Minibinder variants against methyltransferase J

The target is ribosomal RNA small subunit methyltransferase J from Succinatimonas.

Target sequence: MLTVKRYPDSHIVLSDDLEKQLEEIKNFQVTENVTLHIADKVFLSLDSEPKLKPLCFDFLSDKLIYRINHGGKHKENVAKAVTSGLNHPIVFDATAGMGRDSFILQCSGCHVCMFERNPLIWLLLSDALNRAQNSSYLKSLPNGIPALMPCGEARNYKGEIIPDVIYYDPMFPERKKSALVKKEMRIFKALIGADEDIESTLLALINMARHKVILKRPQTAAPIVFQGIKPIGSVEGGACRFDIYMH

Starting binder: MIVAEIFRKGDLIYWLHVFKEPDGYLVYLYIIPSDNSRNELERKLTFKFKTKEELKEFLKAIKEFKKE

Modelled complex:
């Protein structure tokens, strides 16, 4: 069940469409009760674990700035996979989530459009981007910050832009936890149901992209193969692998 | 809340970013070539509006420009 708490001094106003989507998802979390806090910023808490640090996205953090300063096209495997053979590609991030990979890609020379189908995650992302627009560091990036598209799935995009590359990192059922990531994964897990449409989504994305779809996988996971479609190659990087699909 | 609108017109792609500020609205318009070999940012325009009505008039003008 979703509870929405609006603080009286908040200047955040939700669109009518987003208000309707939030009303519709109140039954989405049948196993976990979450509270959406609309304060000076947007954050989520678990009702069952009130002492757990709330989930709030932040693009002004030292961790993101560090990764931007020390990453890049040749140092980040996601950027290597997406940008290989291309110059400043237009990229759809089909699974924006916290936006970390989108920022890495943007700072690596891509023009990124972020898609997020979960309206709670989308709202956290939208609020974080809105707060980050005052950052002189992020405004100084050559391509600016990643664009956030209306809440929805990338496969349903009806505009006229053809992405050069689509990046796809669906939430697989299995999750490996670490002490540092556990808190963020706990609340994310409460928001994310099973993704049962990965193959149909991947097919749709392959048909949409001009050049390729990059699918993020655990390093040891079997490639996704279906209907005669298989990856033509991959970029390996530690715990993760980036499988490359072409049409 | 930030929402982007992106469209093609001729050989250019227009990226519109809308931000809400405490006392108004901030809009960035990024213009890039549609050619993958030249996808560097060509121009960045900044617009500020004090009211939602002013923003709506601007977005309406963008929609008309897009349709041409």
């Amino acid at each position: 069940m979703l509870t929405v708490k609006r603080y009286p001094d908040s200047h955040i106003v939700l669109s009518d469409d987003l208000e309707k989507q939030l009303e519709e998802i109140k039954n989405f979390q049948v196993t976990e009760n979450v509270t959406l806090h609309i304060a000076d910023k947007v954050f989520l808490s678990l009702d069952s674990e009130p002492k757990l640090k709330p989930l709030c996205f932040d693009f002004l953090s030292d961790k993101l700035i560090y990764r931007i300063n020390h990453g890049g096209k040749h140092k980040e495997n996601v950027a290597k996979a997406v940008t290989s053979g291309l110059n400043h590609p237009i990229v759809f991030d089909a699974t924006a989530g916290m936006g970390r990979d989108s920022f890495i890609l943007q700072c690596s020379g891509c023009h990124v459009c972020m898609f997020e189908r979960n309206p709670l995650i989308w709202l956290l992302l939208s609020d974080a981007l809105n707060r980050a627009q005052n950052s002189s560091y992020l405004k100084s990036l050559p391509n600016g910050i990643p664009a956030l598209m209306p809440c929805g799935e990338a496969r349903n995009y009806k505009g006229e832009i053809i992405p050069d590359v689509i990046y796809y990192d669906p939430m697989f059922p299995e999750r490996k936890k670490s002490a540092l990531v556990k808190k963020e994964m706990r609340i994310f897990k409460a928001l994310i149901g099973a993704d049962e449409d990965i193959e149909s989504t991947l097919l749709a994305l392959i048909n949409m992209a001009r050049h390729k779809v990059i699918l993020k996988r655990p390093q040891t996971a079997a490639p996704i193969v279906f209907q005669g479609i298989k990856p033509i190659g991959s970029v390996e990087g530690g715990a993760c692998r980036f499988d490359i699909y072409m049409h | 809340m930030i929402v982007a609108e992106i469209f093609r017109k001729g050989d250019l792609i227009y990226w519109l970013h809308v931000f809400k500020e405490p006392d108004g609205y901030l809009v960035y318009l990024y213009i890039i070539p549609s050619d993958n070999s030249r996808n560097e940012l060509e121009r960045k325009l900044t617009f500020k509006f004090k009211t939602k009505e002013e923003l709506k008039e601007f977005l309406k003008a963008i929609k008309e420009f897009k349709k041409e």

All complexes here are modelled, and all binding outcomes are predicted from them rather than measured.

1. Phe19→Met/Tyr30→Glu/Glu40→Gly/Leu41→Arg alters the starting binder, the first template. Phe19 lies against target Asn130, Gln133 and Ile145, and Tyr30 against target Gly144; the other two make marginal contact. Bearing these swaps, the binder is predicted to bind far less strongly. No reliable pose emerges, so contacts cannot explain the loss.

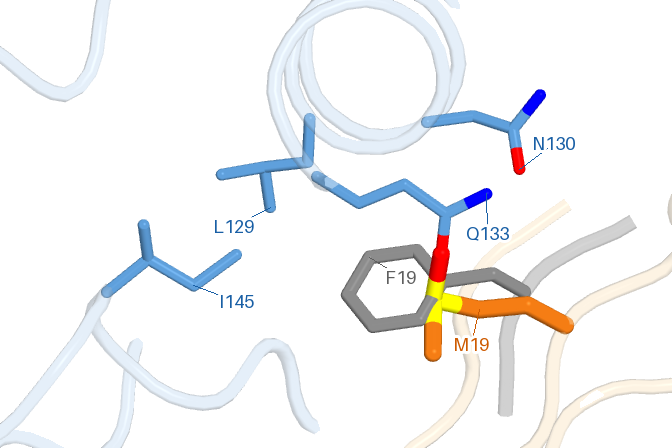
Phe19→Met near target Asn130, Gln133 and Ile145, with the old side chain gray, the new one orange and target residues blue. Here and below, any dashes link polar atoms that lie close in one sampled model; the description keeps to bonds found in a majority of the models.

2. Asn39→Arg replaces a loop residue hydrogen-bonded to target His88 and His111. Predicted association is strongly favored over the template, and this variant becomes the template. Arg39 keeps the bond to target His88, reaches target Asn87 and Ile90, and forms a salt bridge with target Asp164. Its length and positive charge probably account for the gain.

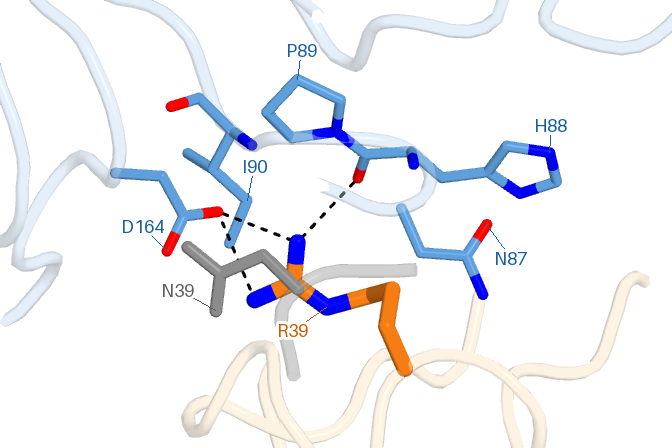
Asn39→Arg near target Asn87, His88, Ile90 and Asp164, with the old binder overlaid on the new pose.

3. In Ile6→Met/Ser34→Ala/Glu40→Leu/Glu42→Asp, Ile6 starts against target Ile161 and Glu42 hydrogen-bonds to target His88 and His111; the others only graze the target. The combination is predicted to reduce affinity sharply. The pose shifts, and Met6 reaches further, to target Phe92, Cys113, Met149 and Tyr157, while the shorter Asp42 loses both histidines. No single swap can be blamed.

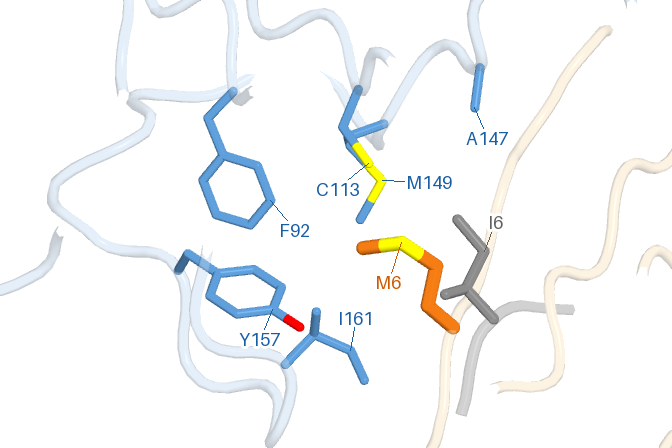
Ile6→Met near target Phe92, Cys113, Met149, Tyr157 and Ile161.

4. Ile2→Arg changes a first-strand residue resting on target Leu129 and Asn130. Judged against the template, the modelled hold is neither firmer nor looser, and the swap is not kept. Arg2 only brushes target Gln133, suggesting that the isoleucine's contacts contribute little.

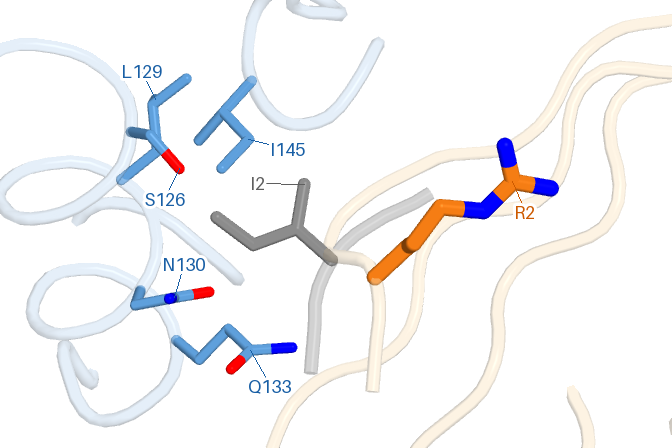
Ile2→Arg near target Leu129, Asn130 and Gln133.

5. Phe19→Met removes a second-strand ring touching target Gln133, Lys139 and Ile145. It yields a binder predicted to match the template, which stays. Met19 retains only target Lys139, so the ring's broader coverage appears dispensable.

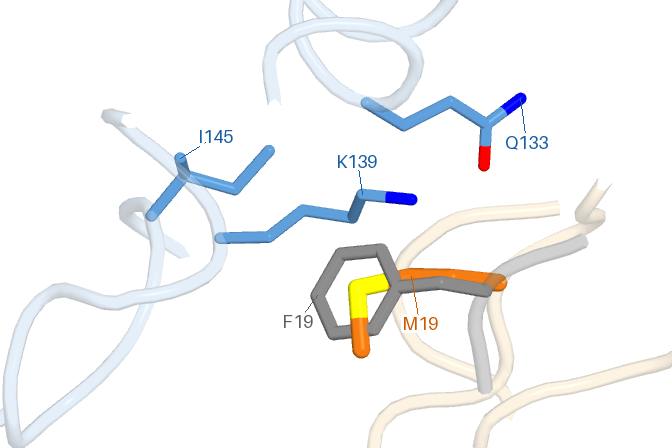
Phe19→Met near target Gln133, Lys139 and Ile145.

6. In Trp15→Ile/Arg38→Asp/Glu42→Leu/Lys44→Arg, second-strand Trp15 initially covers target His111, Val112, Cys113 and Ala147, and Glu42 bonds to target His88 and His111. Arg38 and Lys44 make little or no contact. With these swaps, the binder is predicted to bind more strongly and becomes the template. In a shifted pose, Ile15 keeps only target His111 and Leu42 has no steady partner. Asp38 meets target Asn87 and hydrogen-bonds to target His88, Arg44 bonds to the backbone of target Lys139, and binder Ile6 gains target Ile90 and Cys113. Removing the bulky indole may let the first strand settle closer, though no swap is isolated.

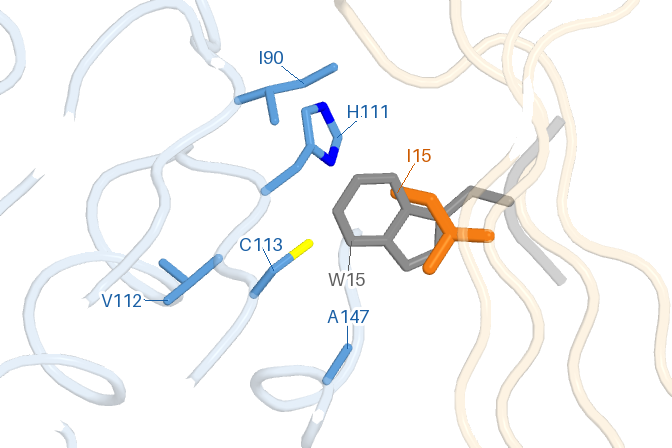
Trp15→Ile near target Ile90, His111, Cys113 and Ala147.

7. Arg8→Leu/Ile13→Val/Asn36→Ser/Glu40→Lys changes residues that contact, respectively, target Glu160, the Ile90 and Ile161 pair, Arg210 and His88. Computed association is on par with the template, which is retained. Leu8 loses a backbone hydrogen bond to target Glu160, but the other three keep their partners, which may explain the tolerance.

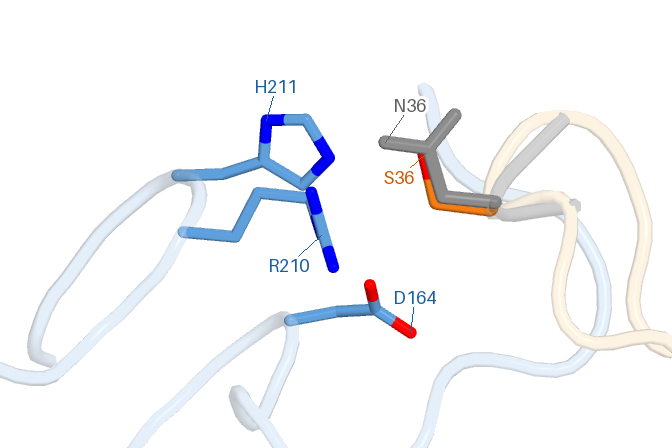
Asn36→Ser near target Asp164, Arg210 and His211.

8. In Ile32→Val/Asn36→Ser/Asp38→Asn/Leu41→Val, Ile32 starts against target Ile90 and His111, Asn36 against target Arg210, and Asp38 against target Asn87 and His88; Leu41 is peripheral. The set is predicted to preserve affinity and is not adopted. Val32 loses target Ile90 and Asn38 loses the histidine bond, while Val41 settles against target Asn143. These modest changes may be cheap or may cancel out.

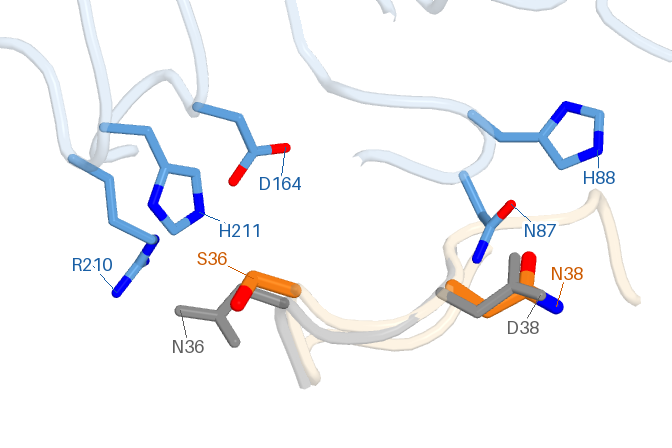
Asn36→Ser/Asp38→Asn near target Asn87, His88 and Arg210.

9. In Phe7→Arg/Lys20→Glu/Asp38→Gln/Leu41→Gln, the Lys20 backbone initially bonds to target Asn130 and Asp38 to target His88, while Phe7 and Leu41 skim the surface. Against the template, the predicted hold is much looser. Glu20 loses the backbone bond, and neither glutamine makes steady contact. Since variant 8 tolerates losing the histidine bond, that alone is unlikely to explain the drop.

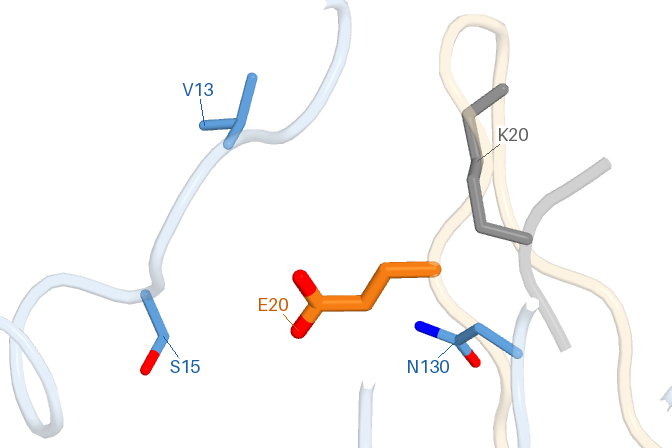
Lys20→Glu near target Val13, Ser15 and Asn130.

10. Ala4→Tyr enlarges a first-strand residue seated on target Ala147. The swap is predicted to yield a looser binder. Tyr4 also touches target Cys113, Leu148 and Met149, but binder Ile6 and Ile13 both lose target Ile90. The ring probably props the sheet away from this hydrophobic patch.

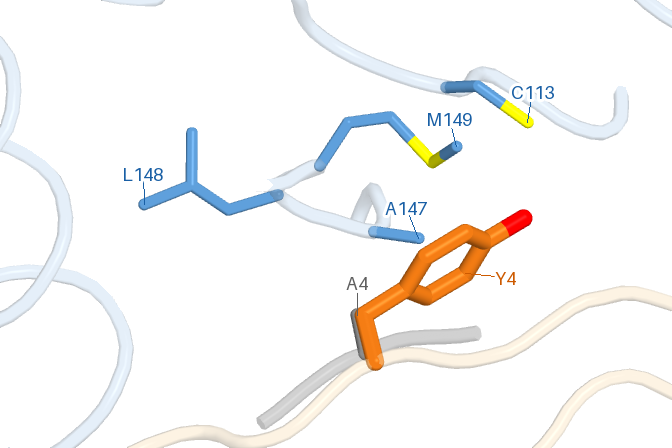
Ala4→Tyr near target Cys113, Ala147, Leu148 and Met149.

11. Ala4→Glu places a charge at the same site on target Ala147. Bearing it, the binder is expected to bind far less strongly than the template. Glu4 touches target Ala147 and Leu148, while binder Ile6 and Ile13 lose target Ile90 and binder Ile15 loses target His111. Added bulk again seems disruptive, perhaps compounded by stripping water from a carboxylate.

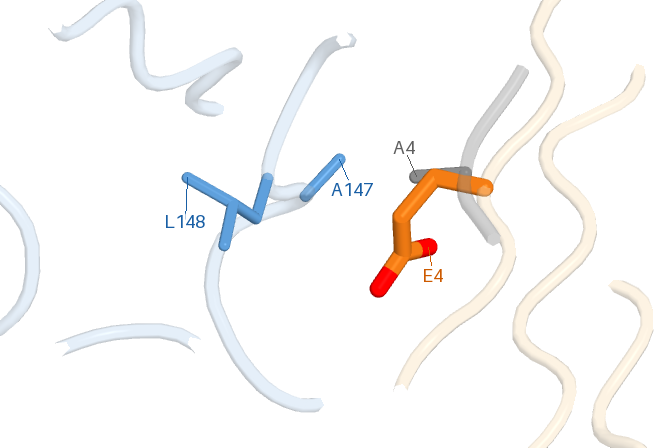
Ala4→Glu near target Ala147 and Leu148.

12. Tyr30→Asn shrinks a third-strand residue lying over target Asn143 and Gly144. Predicted association is level with the template, which stays. Asn30 hydrogen-bonds to the backbone of target Asn143, while binder Arg44 loses its bond to target Lys139. This target loop appears to accept a polar contact in place of a ring.

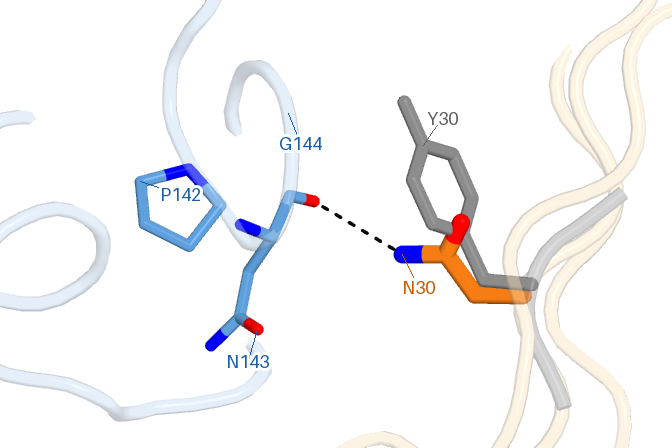
Tyr30→Asn near target Pro142, Asn143 and Gly144.

13. Tyr30→Ile/Asn36→Pro/Arg39→Gln/Glu40→Lys replaces the arginine paired with target Asp164, along with residues touching target Asn143, Gly144, Arg210 and His88. Compared with the template, it is predicted to reduce affinity. Gln39 contacts target His88 and His111 but cannot form the salt bridge, Pro36 moves to target Asn87, and the other two largely disengage. Losing the arginine is a plausible cause given variant 2, though it is not isolated here.

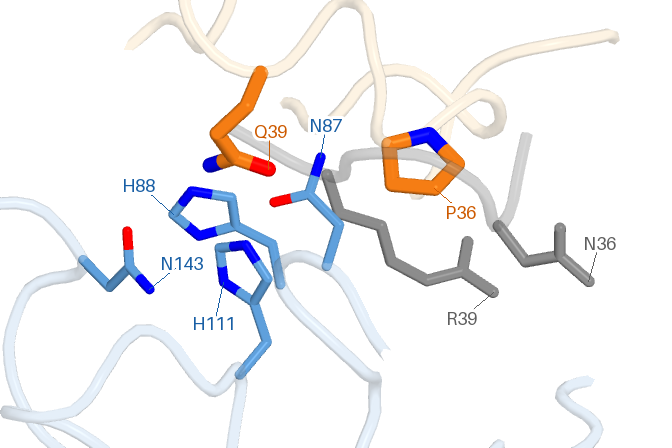
Arg39→Gln/Asn36→Pro near target Asn87, His88 and His111, with the old binder overlaid on the new pose.

14. Ile13→Val trims a second-strand residue spanning target Ile90 and Ile161. The modelled hold is about as firm as the template's, and the swap is not kept. Val13 retains only target Ile161, so a smaller branched hydrophobe apparently suffices.

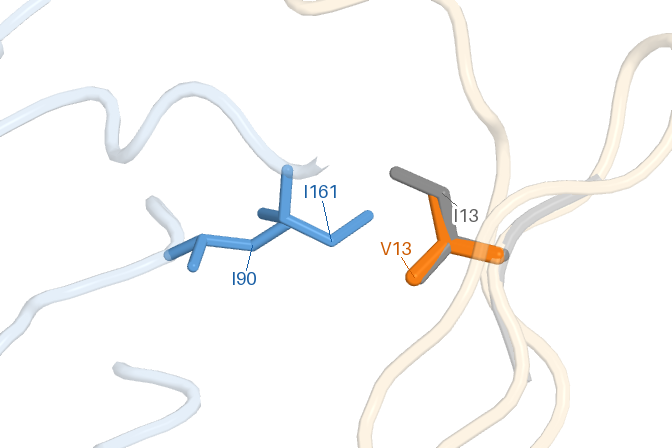
Ile13→Val near target Ile90 and Ile161.

15. In Val18→Ser/Ile32→Asn/Asn36→Asp/Ser37→Thr, Ile32 initially rests on target Ile90 and His111 and Asn36 on target Arg210; the others make glancing contact. The swaps yield a binder computed to be looser. Asp36 gains a salt bridge to target Arg210 and a hydrogen bond to target His211, but sits near the target's negative Asp164. Asn32 scarcely reaches the target. Repulsion and lost hydrophobic contact may outweigh the new bonds.

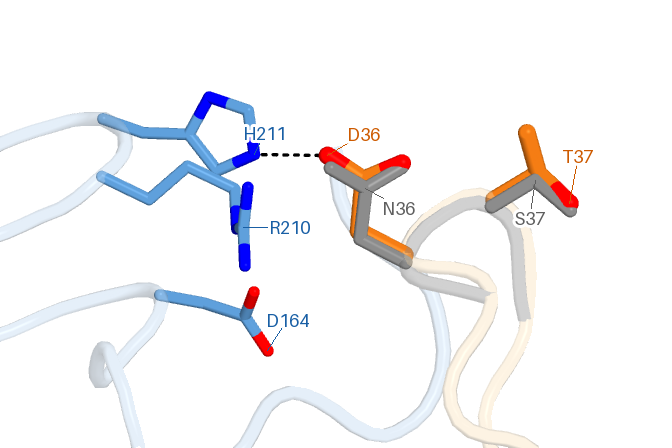
Asn36→Asp/Ser37→Thr near target Asp164, Arg210 and His211.

16. Ile6→Tyr/Ile13→Tyr/Asn36→Asp/Arg39→Phe replaces two isoleucines on target Ile90 and Ile161, plus the loop residues meeting target Arg210 and Asp164. With these swaps, the binder is predicted to bind far more weakly. There is no dependable pose to inspect, but crowding by the rings and loss of the salt bridge are plausible causes.

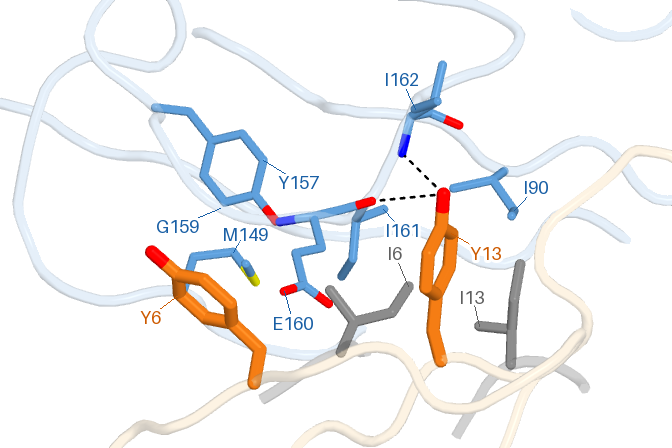
Ile6→Tyr/Ile13→Tyr near target Ile90, Met149, Tyr157 and Ile161.

17. Phe7→Leu/Ser37→Gln/Leu41→Phe/Lys52→Val changes three residues that graze the target around Ile161, Asn87 and Asn143, and a helix residue without steady contact. Predicted association is disfavored relative to the template. Phe41 lodges against target His111 and Asn143, while binder Ile6 and Ile13 lose target Ile90 and binder Ile15 loses target His111. The ring may lever the sheet away, though the other swaps could contribute.

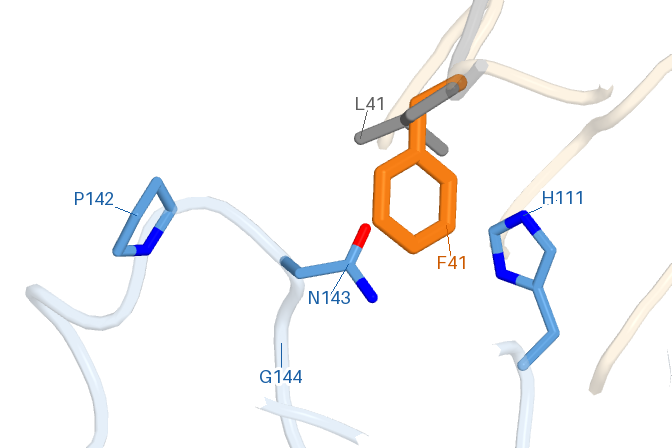
Leu41→Phe near target His111, Pro142 and Asn143.

The best design overall is variant 6, carrying Trp15→Ile/Arg38→Asp/Asn39→Arg/Glu42→Leu/Lys44→Arg. Its interface is modelled with confidence, and it is predicted to bind far more strongly than the starting binder.

Final sequence: MIVAEIFRKGDLIYILHVFKEPDGYLVYLYIIPSDNSDRELLRRLTFKFKTKEELKEFLKAIKEFKKE

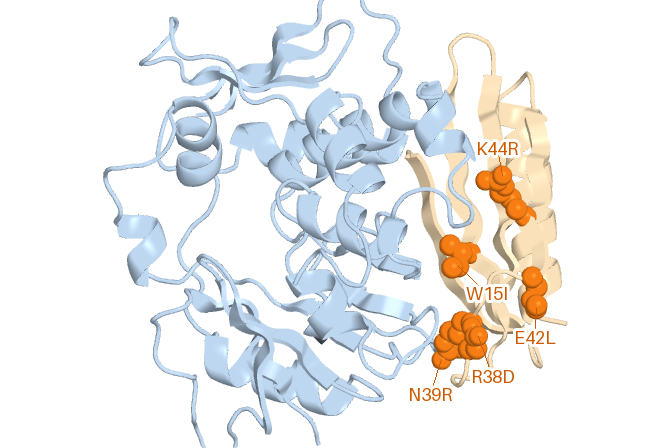
The final complex, with the target pale blue, the binder pale orange and side chains that differ from the start as orange spheres.

The predictions favor a binder with a compact hydrophobic sheet face and a polar loop beside it. The clearest gain is arginine at binder position 39, lying along target His88 and Ile90 and pairing with target Asp164. On the sheet, they favor alanine at 4 against target Ala147, and aliphatic side chains at 6, 13, 15 and 32 over target Ile90, His111, Cys113, Met149 and Ile161. Valine serves at 13 and 32. Binder Ile15, Asp38, Leu42 and Arg44 are supported only as a group, while positions 2, 19 and 30 each tolerate the single swap tried.

The predictions argue against bulk or negative charge at position 4 and, less directly, against replacing Arg39 or making position 32 polar. Extra contacts are a poor trade when they come with the binder's sheet losing its grip on target Ile90.